Q: The target is a TusE/DsrC/DsvC family sulfur relay protein from Desulfobacter: MATLEFNGKTFEIDEDGFLLDYNMYNEEWVKYVQTQEGIDEMTDEHWKLVEVLQDYYEKNGIAPMVRVLSKLTKFKLKHIYELFPSGPGKGACKMAGLPKPTGCV

The starting binder is an antibody Fv: VH: QVQLVESGPALVKPTQTLTLTCSFSGFNMNFFGIAISWIRQPPGKALEWLALILYDDSKIYSSSLKTRLTISKDTSKSQVVLTMTNMDPVDTATYYCARAYAFTPSSMANFHLWGRGTLVTVSS VL: QPVLTQPPSASGTPGQRVTISCSGSSSNIGAETVSWYQQVPGTAPKLLIYGDYLWASGVPDRFSGSKSATSASLAISGLQSEDEADYYCAAVDVSLGNAVVFGGGTKLTVL

Here is the predicted structure of the unmutated complex.
Amino acid sequence: MATLEFNGKTFEIDEDGFLLDYNMYNEEWVKYVQTQEGIDEMTDEHWKLVEVLQDYYEKNGIAPMVRVLSKLTKFKLKHIYELFPSGPGKGACKMAGLPKPTGCV
Amino acid sequence: QVQLVESGPALVKPTQTLTLTCSFSGFNMNFFGIAISWIRQPPGKALEWLALILYDDSKIYSSSLKTRLTISKDTSKSQVVLTMTNMDPVDTATYYCARAYAFTPSSMANFHLWGRGTLVTVSS
Amino acid sequence: QPVLTQPPSASGTPGQRVTISCSGSSSNIGAETVSWYQQVPGTAPKLLIYGDYLWASGVPDRFSGSKSATSASLAISGLQSEDEADYYCAAVDVSLGNAVVFGGGTKLTVL
């Protein structure tokens, strides 16, 4: 359990840098992960991944497996890595404010 | 765990002002990209979108009802409030609140979460 | 004049493929994406499809969405009795200040 400060906001994170409390997700968290991923500008496709992930997590209580995420977004895994260089888990799920994925990924 | 609940049901008289509250749990208004809409459905008729409010307090209203509607939020109470003035029997409907993500203009019409709805009856 | 036009009814038999159309304009379906809702009588609407063709969580893949120019279509393959419901399309209309508009609804009957 650790504490992260970014742009005057404090976040409680796990050892891998994921939010401990999904409800602490806000705009500064997105900016932080955007910086860590080296994403110059969020595109409609970045936001599509975030929307799908948050909807899935809120309904199921866990992050989707990569194959499920790929099916729901119609993005190939390669394209997800193009959008989030750290991949669907450490990149996209983290930006969406999800806890560290516990499923088969 | 994420939930929306409309206040009511309500019985109002013609010309009165309707006030509806959408209470939510499992998220808060600091949650980036939240958009809350009100949508109504008269008995046996189509869905009609009324208004929305975003996390940043931006608001959009139905053009045909704009002069009668006010939408606001109370972050401390996790509530969104709709008021509608000069109620008429034609306004009898089930009123829903619904949540979307306002990441893009298109995403505001993606209502991933709905309340169960509340009946508002306008009688003489 | 409705902003988004749907047929008022559609029907099919179990196992068939049914399509429901949604006709709009360059300011809504032509500019922004379409979402689709299922409403079983007496219940709140449920999101099926958004972003023209993306599935909402928990939606069977026999539902599919597509778009061409200013028209959108919802297809239901392998039709089942539980699919009997009202179906609505929705989109943002940029000419109305990004207001959300719904279609008039389509009552689907499974014969």

Where do they meet?

A: The heavy chain (HC) lays CDR-H1 against target residues Y22 to V30, and CDR-H3 along an acid-rich helical stretch from D44 to E58. The light chain (LC) uses CDR-L2 and nearby framework to reach that stretch and K71 to K74. Numbering is sequential along each chain, and residues without HC or LC are the target's. Every structure and binding effect here is a computational prediction, not a measurement. Each design is compared with the parent, the best one so far.

Q: Is LC L54W something I'd regret ordering, binding-wise?

A: Not really; predicted binding is about unchanged. The CDR-L2 leucine rests on K48 and T73. Tryptophan also reaches V52 and F75 and hydrogen-bonds to the T73 backbone, but LC S57 loses its bond to N60, which may offset the gain. The leucine stays.

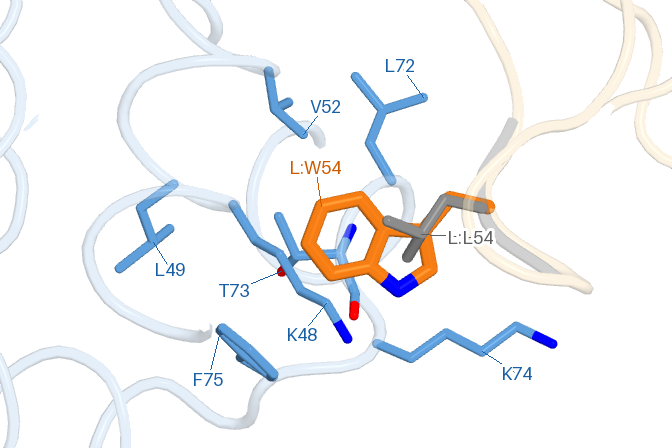
LC L54W near target K48, V52, T73 and F75, with the old side chain gray, the new one orange and target residues blue. Dashes in these pictures mark polar contacts in a single prediction; the text follows the consensus of the predictions, so the two can differ.

Q: Does HC Y101T make this a weaker binder?

A: No, it is expected to bind much the same. In CDR-H3, tyrosine lies against E51 and Q54, while threonine only grazes E51, and HC T104 leaves D44. The ring seems dispensable, though the parent keeps it.

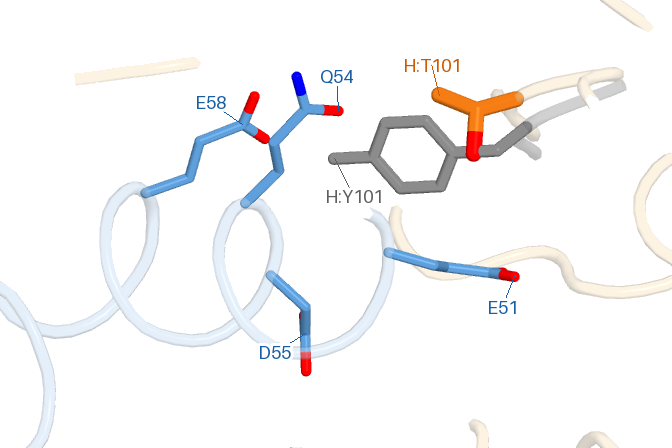
HC Y101T beside target E51 and Q54.

Q: Tag LC Y53F with one of: better, worse, tie.

A: A predicted tie, so it isn't adopted. Either ring sits against K74 from CDR-L2, suggesting the hydroxyl adds little in this pose. HC T104 again loses touch with D44.

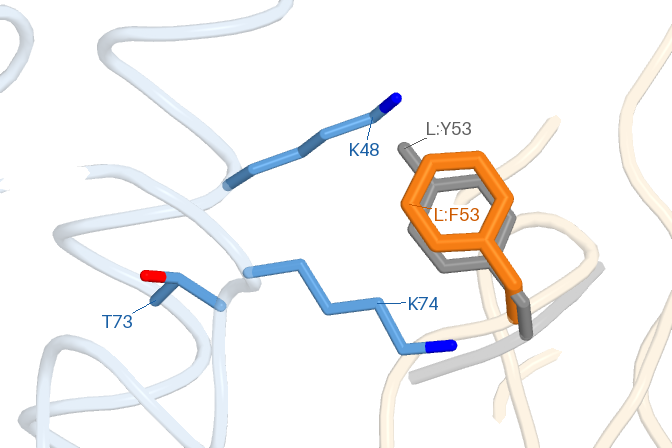
LC Y53F near target K48, T73 and K74.

Q: Is HC F31Y worth pursuing for binding?

A: Not for binding, which is modelled as about level. The CDR-H1 phenylalanine touches Y22, Y25 and Q54. Tyrosine keeps those, adds N23 and hydrogen-bonds to Y22 and Q54, while HC T104 comes off D44. The new bonds may merely replace bonds to water. The parent stands.

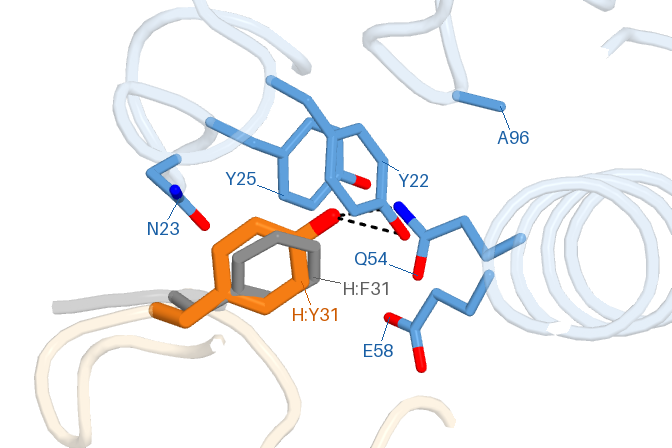
HC F31Y among target Y22, N23, Y25 and Q54.

Q: Would I regret ordering HC F103M?

A: Not really; the prediction hardly moves, and the parent stays. Phenylalanine in CDR-H3 covers W47, V50 and E51. Methionine holds only W47, and the HC T104 contact with D44 goes. A flexible hydrophobic chain against W47 may be enough to match the ring.

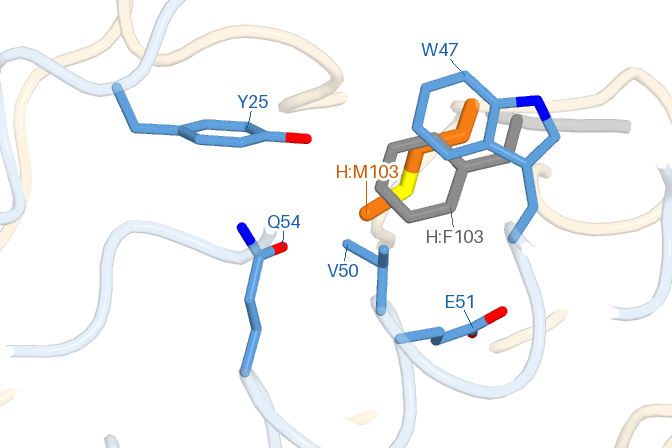
HC F103M against target W47, V50 and E51.

Q: Does HC N28F weaken binding?

A: No, computed binding is similar. This CDR-H1 position trades a hydrogen bond to the N23 backbone for ring contact with N23, apparently an even exchange. The asparagine remains.

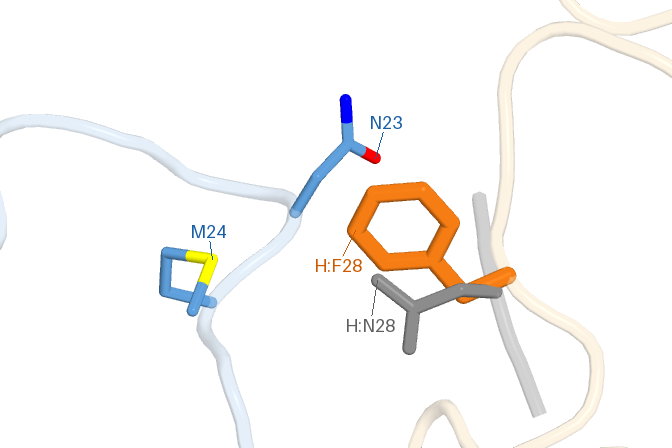
HC N28F next to target N23 and M24.

Q: Better, worse or tie for HC G26N?

A: A tie, as predicted binding goes. Glycine and asparagine alike only brush N23 from the edge of CDR-H1, so the added amide seems to find no partner. The glycine stays.

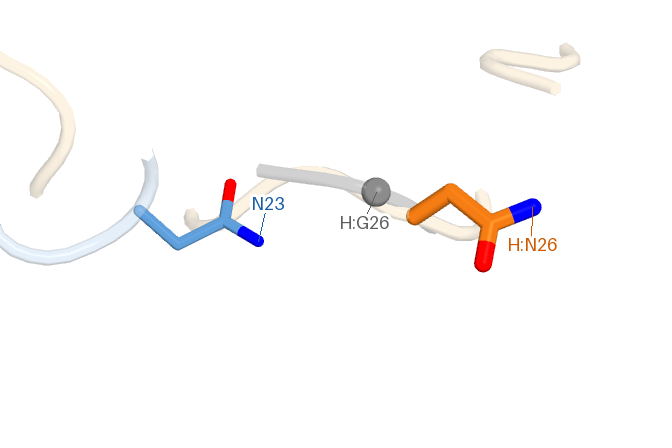
HC G26N near target N23.

Q: Is HC H112S worth pursuing?

A: No, it is predicted to bind far worse and is dropped. The CDR-H3 histidine nestles against E51 and D55 and hydrogen-bonds to both. Serine scarcely reaches D55 and K59. HC N110 and LC Y50 also lose E51, and LC S57 loses N60. Serine is probably too short to bridge the acids, and that bridge appears to steady its neighbours.

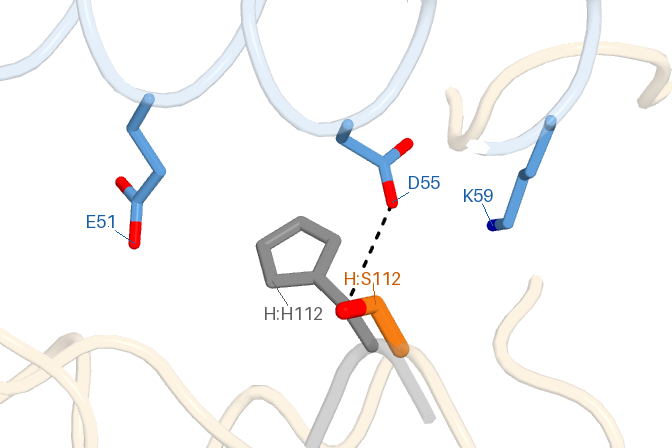
HC H112S with target E51, D55 and K59.

Q: Is LC Y53W an order I'd regret?

A: Not really; expected binding is about the same. The larger ring adds T73 to the existing K74 contact. Tyrosine, phenylalanine and tryptophan seem interchangeable in this pose, and tyrosine is retained.

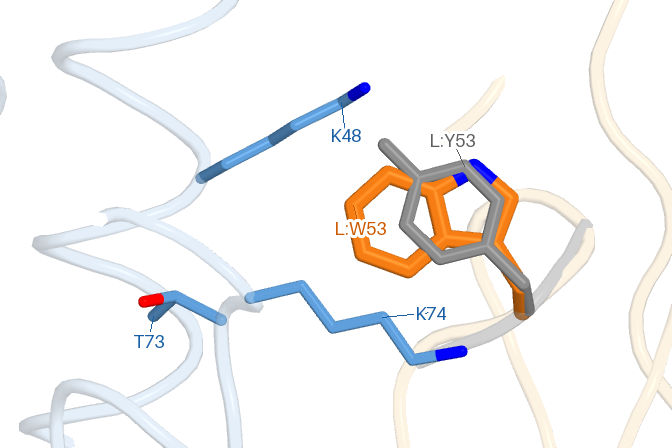
LC Y53W alongside target T73 and K74.

Q: Do HC F32Y and HC T104N together make a weaker binder?

A: No, a stronger one by prediction, and this becomes the parent. In CDR-H1, tyrosine keeps phenylalanine's contacts with Y25, N26, E27 and V30 but leaves W47. In CDR-H3, asparagine hydrogen-bonds to D44, which threonine only leaned on; an amide is a natural donor to a carboxylate.

The pose also shifts. LC Y50 gains K48, LC L54 gains D44 and LC Y53 hydrogen-bonds to E45. Meanwhile HC V2 leaves E58, HC Y101 leaves Q54 and HC N110 loses its bond to E51. Neither edit appears alone, so neither can take the credit.

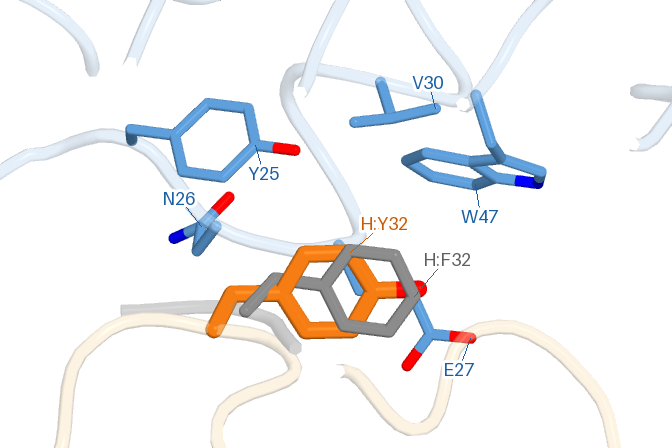
HC F32Y among target Y25, N26, E27, V30 and W47.

Q: Tag HC F31Y plus HC Y32H: better, worse or tie.

A: Worse, by a wide predicted margin, so both are discarded. The parent's rings cover Y22, Y25 to E27, V30 and Q54, but this design has no reliable placement from which to read new contacts. HC F31Y was neutral on the earlier parent, which casts suspicion on the histidine without isolating it.

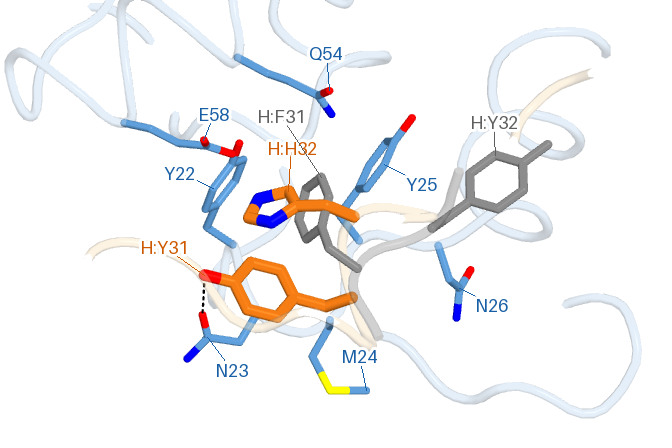
HC Y32H and HC F31Y near target Y22, Y25, N26 and Q54.

Q: Is HC Y32E with LC G51P worth pursuing?

A: No, modelled binding is far worse, with no trustworthy pose, and the parent stays. Glutamate replaces a ring with a negative charge near E27. Proline constrains CDR-L2 where glycine just skimmed D44. Either could be responsible.

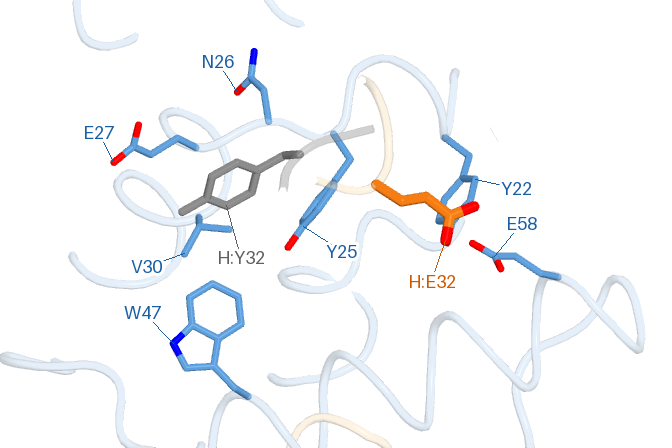
HC Y32E, laid onto the parent's pose, near target Y25, N26, E27 and V30.

Q: Would I regret ordering HC Y32Q alone?

A: Probably; predicted binding gets far worse, so it is set aside. The tyrosine's contacts with Y25, N26, E27 and V30 give way to an uncertain pose. Since even an uncharged replacement does this alone, the patch likely needs a broad, largely hydrophobic ring, which would fit the histidine and glutamate designs too.

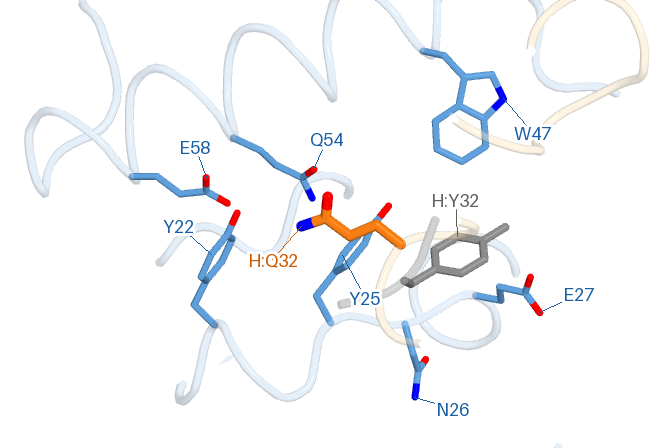
HC Y32Q near target Y25, N26, E27 and W47.

Q: Does HC Y101T weaken the current parent?

A: No, computed binding is about unchanged. Tyrosine now touches only E51. Threonine keeps that contact and adds a hydrogen bond to it, while HC Y32 slips off V30. The position looks tolerant in both poses, and tyrosine stays.

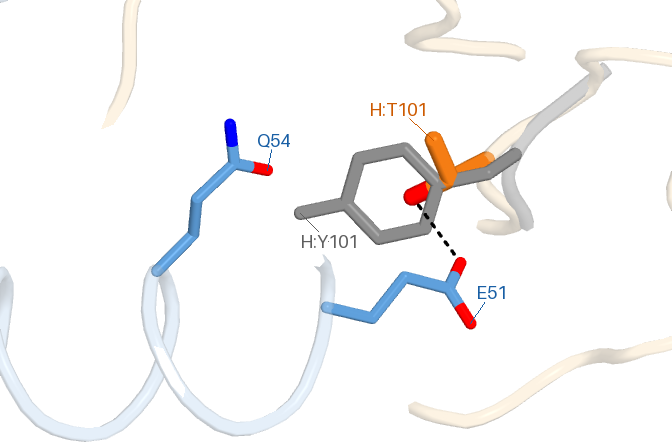
HC Y101T with target E51 and Q54.

Q: Better, worse or tie for HC F31L?

A: Better, in the prediction, and it becomes the parent. Leucine keeps Y22 and Y25, gives up Q54 and picks up N23. HC V2 now settles against E58 and K59, and HC N28 hydrogen-bonds to N23. A smaller hydrophobic side chain may let this edge of the antibody sit closer, which the earlier tyrosine would not offer.

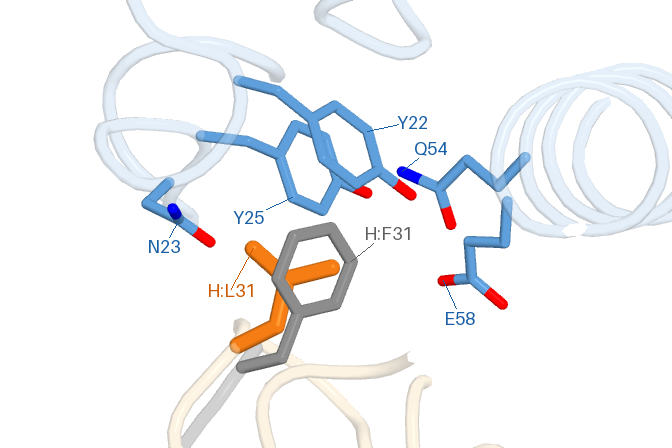
HC F31L among target Y22, N23, Y25 and Q54.

Q: Is HC F103Y worth pursuing?

A: Yes, it is predicted to bind better and is carried forward. In this parent, phenylalanine touches only W47. Tyrosine lies against Y25, W47 and E51 and hydrogen-bonds to Y25 and Q54, while LC S57 gains a bond to the L72 backbone. The hydroxyl plausibly ties the Y25 loop and the Q54 helix to CDR-H3, something neither phenylalanine nor methionine can do.

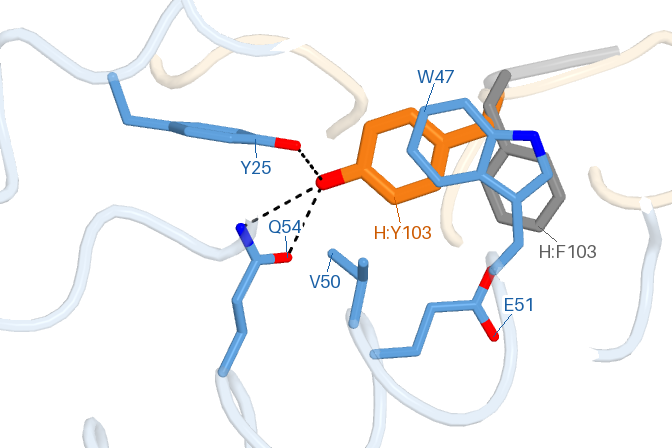
HC F103Y with target Y25, W47, E51 and Q54.

Q: Which design is best overall?

A: That one, carrying HC F31L, HC F32Y, HC F103Y and HC T104N. It is predicted to bind far better than the start, with a confidently modelled interface.

Its sequence is: VH: QVQLVESGPALVKPTQTLTLTCSFSGFNMNLYGIAISWIRQPPGKALEWLALILYDDSKIYSSSLKTRLTISKDTSKSQVVLTMTNMDPVDTATYYCARAYAYNPSSMANFHLWGRGTLVTVSS VL: QPVLTQPPSASGTPGQRVTISCSGSSSNIGAETVSWYQQVPGTAPKLLIYGDYLWASGVPDRFSGSKSATSASLAISGLQSEDEADYYCAAVDVSLGNAVVFGGGTKLTVL

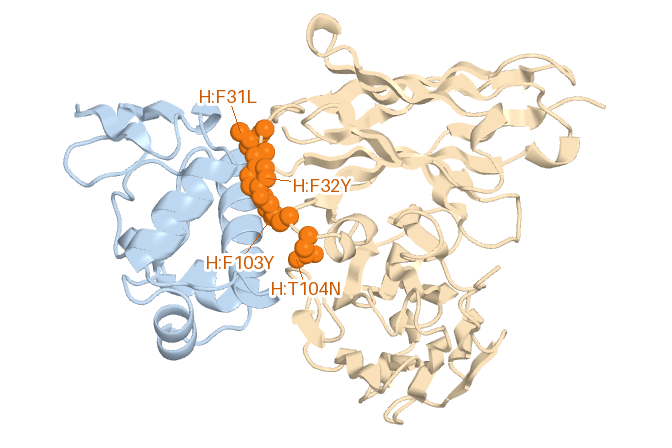
The whole final complex, with the target pale blue, the binder pale orange and side chains that differ from the start as orange spheres.

Q: What does this target want from a binder?

A: The predictions favor a phenylalanine or tyrosine ring at HC 32 over Y25 to V30, a compact hydrophobic leucine at HC 31 against Y22 and Y25, and tyrosine at HC 103, covering W47 while bonding to Y25 and Q54.

They also favor polar partners for the target's acids: HC R99 keeps its salt bridge with E58, and HC N104 bonds to D44, though its benefit is seen only together with HC Y32. Histidine at HC 112 matters in the starting pose, where it bridges E51 and D55, and is worth keeping even though it is not among the final contacts. On the LC side, CDR-L2 meets E45, K48 and L72 to F75, and LC D61 pairs with K74.

Avoid replacing the HC 32 ring with a polar or acidic side chain, or shrinking HC 112 to serine. Extra bulk at HC 26, HC 28, LC 53 or LC 54 brings no predicted gain in the starting pose, even where it adds contacts.